# An antibody against a bacterial DUF4375 protein

The target is a bacterial protein containing a DUF4375 domain, and the sequence here may be just one domain of it.

Target sequence: MFSTILKKKLSNNQVANVFINAIFDSVDSGWKEIALLINEDPAFIESPNLSEEDSGLFGLIIIVGNLSFLESTFDNHQVVNIERIIFQKLSKIYGVTESQFQDLIREYQSFIKRVNRPSKNMVYGMSKAVFHKYNLNDFQDEYFKRLQNPNPLFLKRMDEVMKFYIWNWDAFLKKYKINS

The site is largely helical. It includes an acidic and hydrophobic stretch from E33 to P42, a patch from P118 to Y124, and a run of charged and hydrophobic residues from P152 to F164.

Starting antibody Fv: VH: DVQLQESGPSLVKPSQTLSLTCSVTGDVDDNAMYSWIRKFPGNRLEYMGYVFVEEESSYNPSLKSRISITRDTSKNQYYLDLNSVTTEDTATYYCANDLLDYWGQGTLVTVSA VL: DIVLTQSPATLSVTPGNSVSLSCRASQSVKKFLHWYQQKSHESPRLLIKFRKFLESGIPSRFSGSGSGTDFTLSINSVETEDFGMYFCQQEYGFLFTFGGGTKLEIK

The two are predicted to dock like this:
Amino acid sequence: MFSTILKKKLSNNQVANVFINAIFDSVDSGWKEIALLINEDPAFIESPNLSEEDSGLFGLIIIVGNLSFLESTFDNHQVVNIERIIFQKLSKIYGVTESQFQDLIREYQSFIKRVNRPSKNMVYGMSKAVFHKYNLNDFQDEYFKRLQNPNPLFLKRMDEVMKFYIWNWDAFLKKYKINS
Amino acid sequence: DVQLQESGPSLVKPSQTLSLTCSVTGDVDDNAMYSWIRKFPGNRLEYMGYVFVEEESSYNPSLKSRISITRDTSKNQYYLDLNSVTTEDTATYYCANDLLDYWGQGTLVTVSA
Amino acid sequence: DIVLTQSPATLSVTPGNSVSLSCRASQSVKKFLHWYQQKSHESPRLLIKFRKFLESGIPSRFSGSGSGTDFTLSINSVETEDFGMYFCQQEYGFLFTFGGGTKLEIK
């Protein structure tokens, strides 16, 4: 009995396109519901009132989160090549130099790492980044506002939706092989 | 999937501290939240509180002076301590994960002289 | 505290008939209302999140509706495994609270 299942080969450029398109499609299709979840969360005594156009910071957080999972999925040589192409394409989309975009991503990576301690869970760090980057502390009750810490119930609700913004690289690699 | 199991004494004397353990197995996340809930005779449920990442906790105000919920992440164990118990604390005690998604089977604790 | 009042306290039904269980909140809980089932000697089982979304593995004969202060759990064509206790729970307040429960029993 022949196995007819063969992995289709993709270039580093094609993998970078899949990465970017998947993230932008997820953010574009999902941001309205994320904003509504935040605006209606009972942890906030006053609604943050995020608009449909406020997705920019969220998009950057999702990019940074997925870059972390990319690094755990591919070997070091592949990661370097794929990430170079990703930064090249994203800098064009954002209308900045590659150096400026790299600095922006490094800023977000450092921030997520800082707020995620002692946890190593990237989804938890991404949820805390949403809380801080959108200044959601301003809308909490006085107890949490004074502490400058997110209400844990808000974080837990955010975690439960944030995980769906992580691209499933395991499923991807069952179908595709990368040209070395 | 996670599995939760409560353990501890089934009989406690008035004025003592009730101490229970929740042991968690399966797909355990380090960002999970764990709660304690009790069911009194007559089927009334009472939320007692939770513990979250970095020992963040919150308690039912009616219990705040007597309750402590803590964790040992190296053992995947979560603890309830309820001080100065009375017969009114007789209940079945449950632990649950996250936003009460999965519950343990419960353990009946009787407070009696 | 947000008080959840469930009615009726006991509901006797012949298998095959349909029933509705009520949960009323003392103040608006918006969409943050969930339903649990607990059979004798079992742990509570989450049935419905956010008033109307069935959890994975829950039969389609279960449904939920309502918002704000008034919520309903419906069971279309009750089966013998459905008998037991049903609780509503609100997640809107910083302190979670539960209804007093409805016992569904065979008529």

Numbering is sequential along each chain. Antibody residues are marked heavy or light, and all others are the target's. All structures and outcomes are computed predictions, not measurements. Each step is compared with the reference, the best design so far.

## Light CDR-L1 and CDR-L2

Q: Light K31, in CDR-L1, forms a salt bridge with E40. What does light K31→R do?

A: Predicted affinity rises, and this becomes the reference. Arginine keeps the E40 bridge, adds one to E33 and lies against L36 and L37. Its longer reach and broad charged tip probably let it span the glutamates.

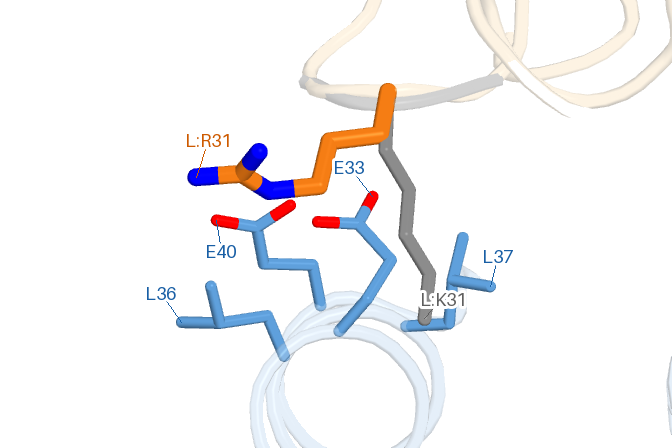
Light K31→R beside E33, L36, L37 and E40, with the old side chain (gray) overlaid on the new pose, the new one orange and target residues blue. Only one of the repeated predictions is pictured each time, with dashes for its possible hydrogen bonds; the text goes by what most predictions agree on, which may be fewer bonds.

Q: Light L54, in CDR-L2, only grazes F164. What about light L54→Y?

A: Predicted affinity is essentially unchanged, so the reference stays. Tyrosine also just brushes F164, apparently too far out to use its ring.

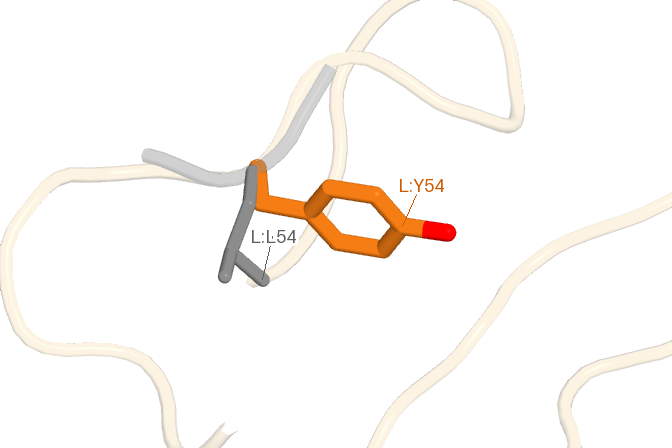
Light L54→Y, with no target residue close enough to draw.

## The heavy-chain loops

Q: Heavy D98, in CDR-H3, forms a salt bridge with K156 but sits near the like-charged E160. What follows from heavy D98→Y?

A: Predicted affinity falls, and the aspartate stays. Tyrosine contacts and hydrogen-bonds with K156 and D159, but the salt bridge goes, as do heavy N31's hydrogen bonds to those residues. Pairing with K156 seems worth more than escaping E160.

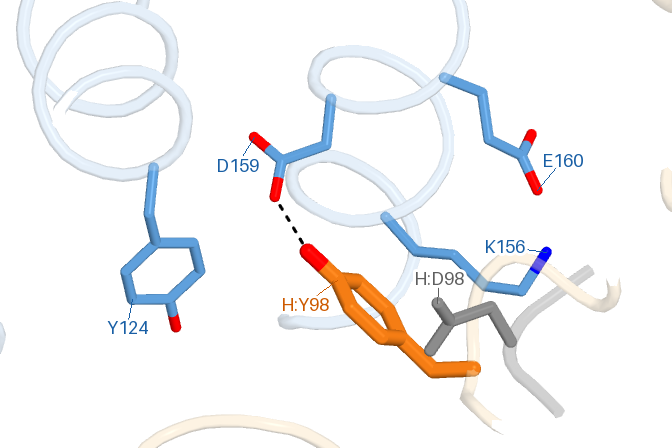
Heavy D98→Y with Y124, K156, D159 and E160.

Q: In CDR-H1, heavy D29 hydrogen-bonds to N121 and heavy A32 lightly touches K156. How does heavy D29→P + heavy A32→I fare?

A: Predicted affinity drops sharply, and the pair is set aside. The complex cannot be modelled reliably, so there are no new contacts to read. Proline's rigidity or isoleucine's bulk could disturb the loop, but this step cannot separate them.

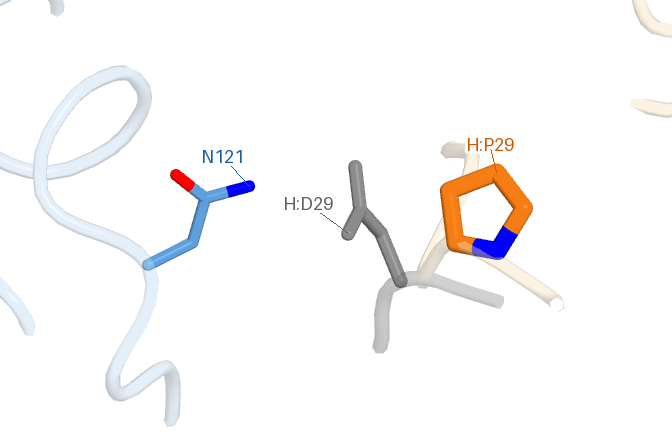
Heavy D29→P overlaid on the reference pose, with N121.

Q: Heavy Y50, in CDR-H2, rests against L153. What happens with heavy Y50→I?

A: Predicted affinity decreases, so tyrosine is retained. Isoleucine scarcely reaches L153, and heavy M33 loses its contact there too. The shorter side chain probably leaves this leucine poorly covered.

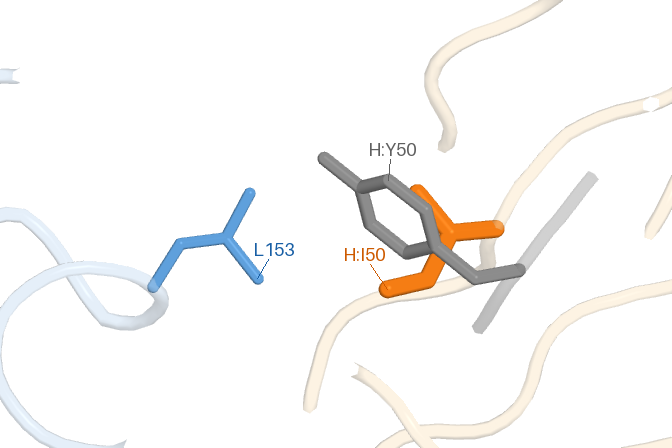
Heavy Y50→I with L153.

Q: Heavy A32 grazes K156, heavy E56 in CDR-H2 has no stable contact, and heavy D101 in CDR-H3 lies near E160. What comes of heavy A32→I + heavy E56→I + heavy D101→E?

A: Predicted affinity falls steeply, and the reference stands. Heavy I32 meets Y124, L155 and K156, heavy I56 meets P152, and heavy E101 bridges to K163 while remaining near E160. However, heavy D29, D30 and N31 lose contacts with N121, S119 and Y124, respectively. CDR-H1 may be displaced, though no substitution is isolated here.

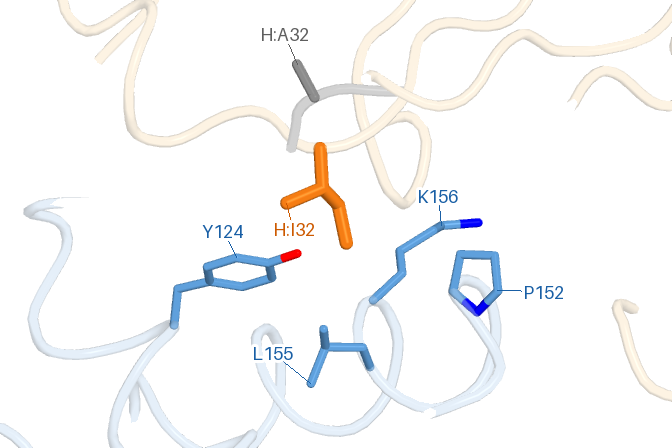
Heavy A32→I with Y124, P152, L155 and K156.

## Around CDR-L3, CDR-H2 and CDR-L2

Q: In CDR-L3, light E91 forms a salt bridge with R157, while light F96, like heavy E56, has no lasting contact. What does heavy E56→I + light E91→D + light F96→W bring?

A: Predicted affinity increases, and all three enter the reference. Light D91 keeps the bridge and adds a backbone hydrogen bond with R157, light W96 reaches L153, and heavy I56 skims P152. The shorter acid may fit R157 better and the larger ring may cover L153, but the credit cannot be divided.

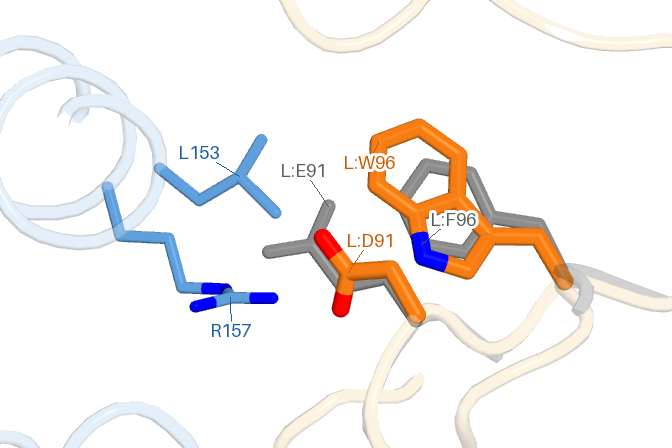
Light E91→D + light F96→W with L153 and R157.

Q: Heavy E55, in CDR-H2, makes no consistent contact. Does heavy E55→G matter?

A: Predicted affinity holds level, and the reference is kept. Glycine makes no steady contact either, so the side chain seems dispensable.

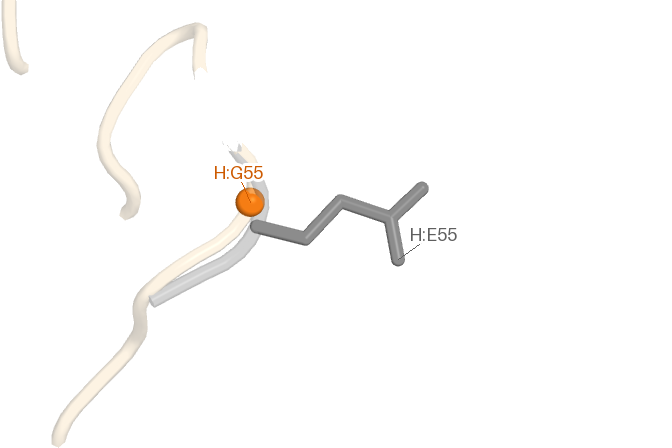
Heavy E55→G, with no target residue within drawing range.

Q: Light L54 still sits at the edge of F164. What about light L54→V?

A: It is expected neither to help nor to hurt, and is not adopted. Valine grazes F164 as leucine and tyrosine do, suggesting that size matters little here.

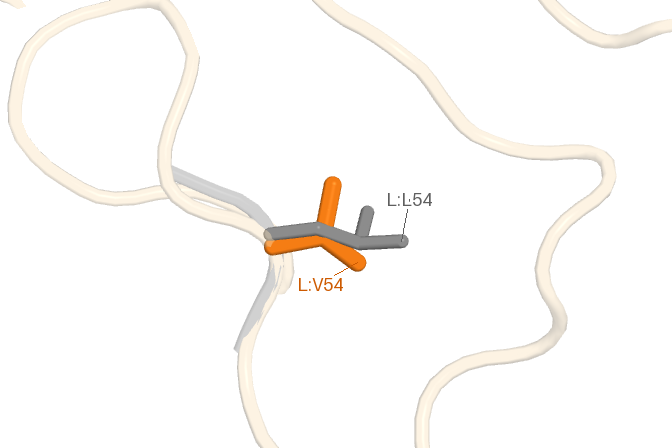
Light L54→V, with no target residue near enough to show.

Q: Heavy E54, in CDR-H2, has no regular partner in the reference. What is the effect of heavy E54→S?

A: Predicted affinity stays about the same, as does the reference. Serine finds no partner either, so this charge probably contributes little.

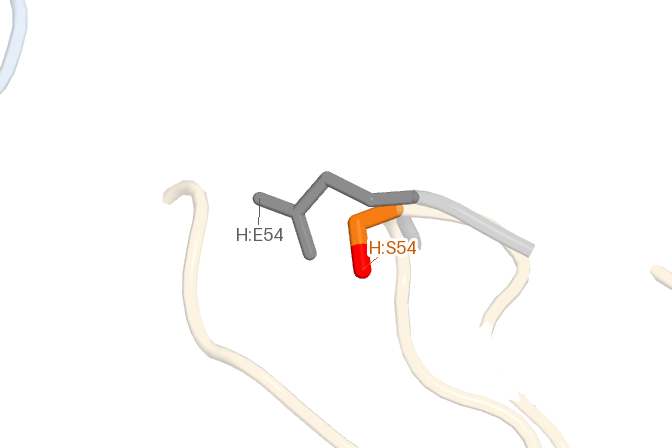
Heavy E54→S, with no target residue close enough to draw.

Q: Light L95, in CDR-L3, does not steadily touch the target. How does light L95→P turn out?

A: Predicted affinity hardly moves, and leucine remains. Proline also stays off the target, and the loop apparently tolerates its constraint.

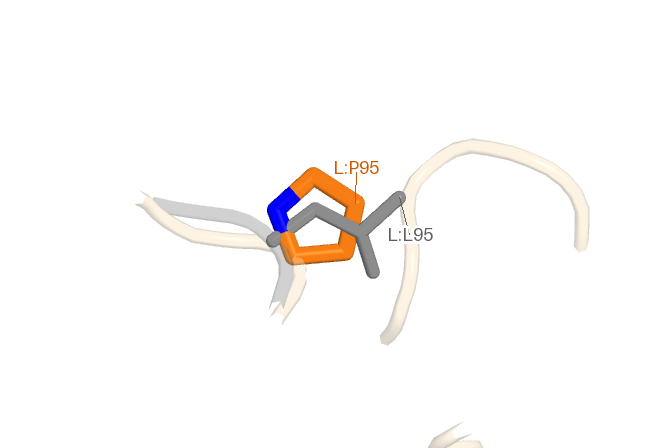
Light L95→P, with no target residue within drawing range.

## CDR-H1 and the light-chain face

Q: Heavy A32 just touches K156. What does heavy A32→I do alone?

A: Predicted affinity decreases greatly, so alanine stays. Isoleucine presses against P152, L153 and K156, but heavy D29 loses N121, and heavy N31 loses Y124 and its backbone hydrogen bond with K156. The bulk probably pushes CDR-H1 out of place, which could also explain both earlier combinations containing this substitution.

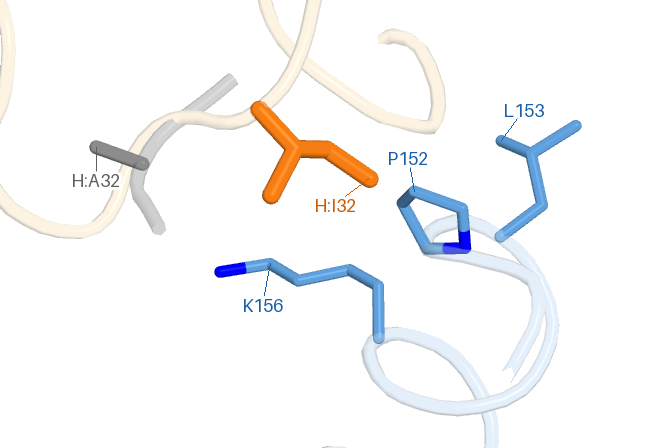
Heavy A32→I with P152, L153 and K156.

Q: Heavy N31 hydrogen-bonds with Y124 and, through backbone, K156. Light F50, in CDR-L2, nestles among L37, R157, E160 and V161. What follows from heavy N31→V + light F50→R?

A: The pair is expected to hurt and is not kept. Valine contacts N121 and Y124 and retains the backbone bond, but loses the hydrogen bond to Y124. Arginine trades the ring's broad packing for a salt bridge with E160. Either loss could be responsible.

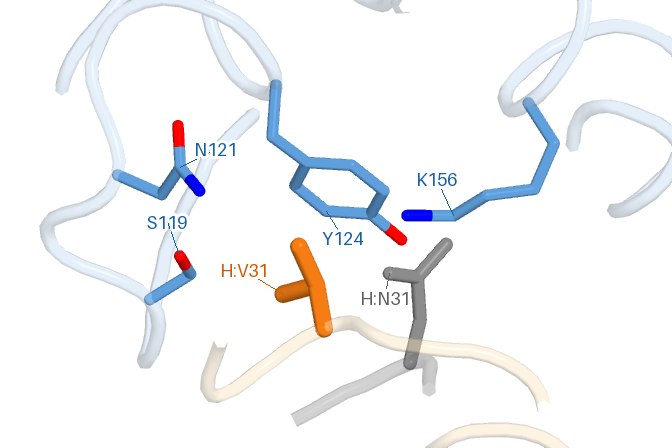
Heavy N31→V with S119, N121, Y124 and K156.

Q: In CDR-L2, light K52 lies against E33 and forms a salt bridge with it, while light L54 brushes F164. What happens with light K52→L + light L54→I?

A: Predicted affinity rises, making this the reference. Light L52 still touches E33 without the bridge, light I54 grazes F164, and heavy Y50 regains contact with L153. These contacts do not clearly explain the gain. The lysine may be redundant, since light R31 and light R51 also pair with E33.

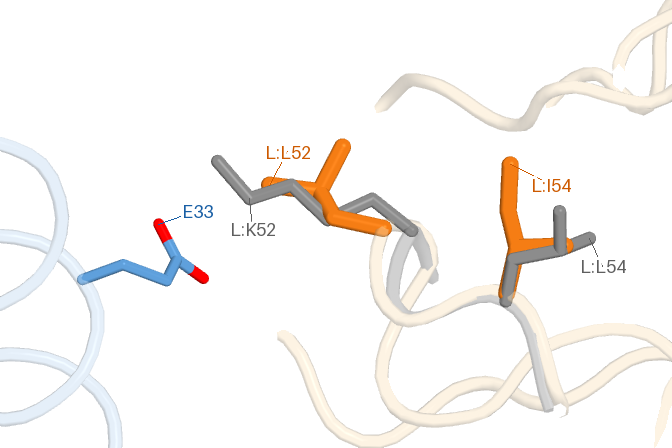
Light K52→L + light L54→I with E33.

Q: Heavy Y50 contacts L153, light F32 in CDR-L1 touches L37, E40, D41, P42 and R157, and light R51 in CDR-L2 bridges to E33. What about heavy Y50→H + light F32→W + light R51→Y?

A: Predicted affinity falls a long way, and none is adopted. No trustworthy binding arrangement emerges. Poorer cover of L153, crowding by tryptophan and removal of the E33 bridge are all possible causes.

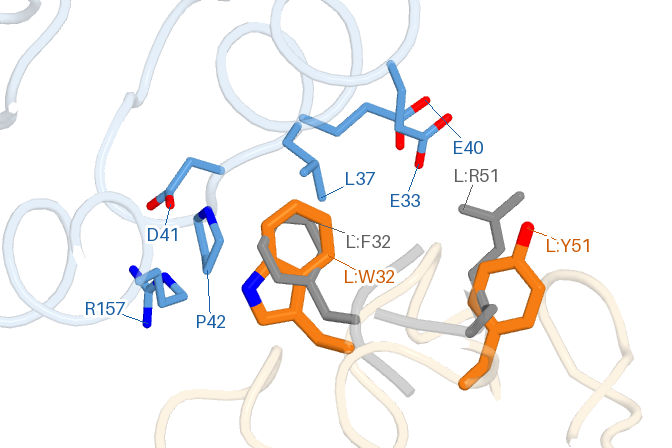
Light F32→W + light R51→Y with E33, L37, E40, D41, P42 and R157.

Q: Heavy D30, in CDR-H1, skims P118 and S119, and light L52 rests on E33. How does heavy D30→M + light L52→Y fare?

A: Predicted affinity decreases, leaving the reference in place. Methionine settles against P118 and S119, but tyrosine hardly touches E33, and light R31 loses its bridge there. Disruption around E33 may outweigh the added packing, though neither substitution is tested alone.

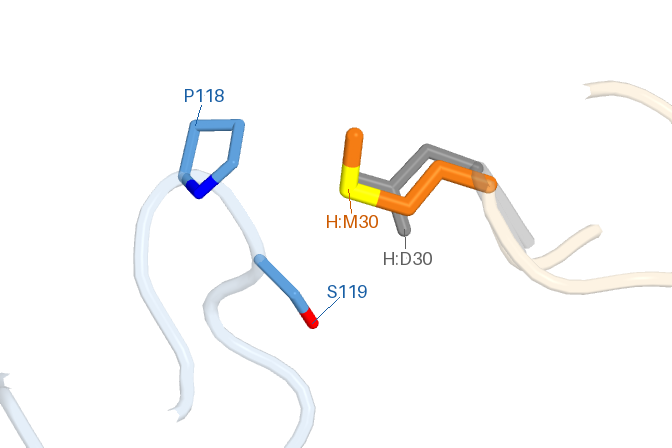
Heavy D30→M with P118 and S119.

## The whole interface

The best design carries heavy E56→I + light K31→R + light K52→L + light L54→I + light E91→D + light F96→W. Its predicted affinity is far above the starting design's, and its interface is modelled with confidence.

Final sequence: VH: DVQLQESGPSLVKPSQTLSLTCSVTGDVDDNAMYSWIRKFPGNRLEYMGYVFVEEISSYNPSLKSRISITRDTSKNQYYLDLNSVTTEDTATYYCANDLLDYWGQGTLVTVSA VL: DIVLTQSPATLSVTPGNSVSLSCRASQSVKRFLHWYQQKSHESPRLLIKFRLFIESGIPSRFSGSGSGTDFTLSINSVETEDFGMYFCQQDYGFLWTFGGGTKLEIK

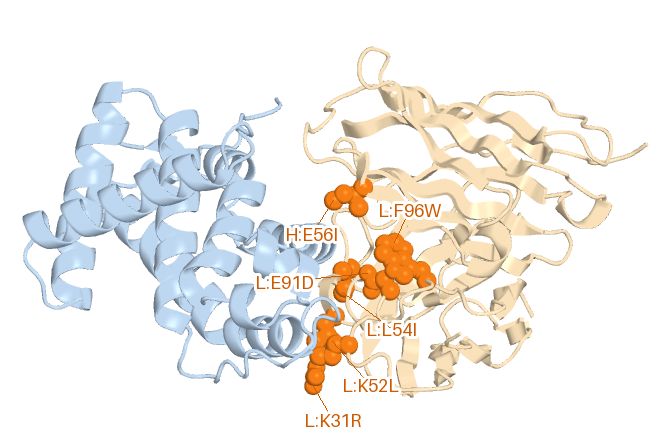
The final complex, with the target pale blue, the binder pale orange and side chains that differ from the start as orange spheres.

The predictions favor complementary charges: arginine at light 31 for E33 and E40, arginine at light 51 for E33, and aspartates at heavy 98 for K156 and light 91 for R157. They also favor aromatic cover, with light F32, F50 and F53 around L37 and its neighbors, and heavy Y50, heavy F52 and light W96 around L153. The best design keeps heavy 32 small, with heavy D29 and N31 reaching N121, Y124 and K156, and has leucine at light 52. Heavy 54 and 55 and light 54 and 95 tolerate the replacements tried.

The predictions argue against bulk at heavy 32, giving up the ring at heavy 50 or the charge at heavy 98, and gaining new contacts at the expense of those in CDR-H1 or around E33.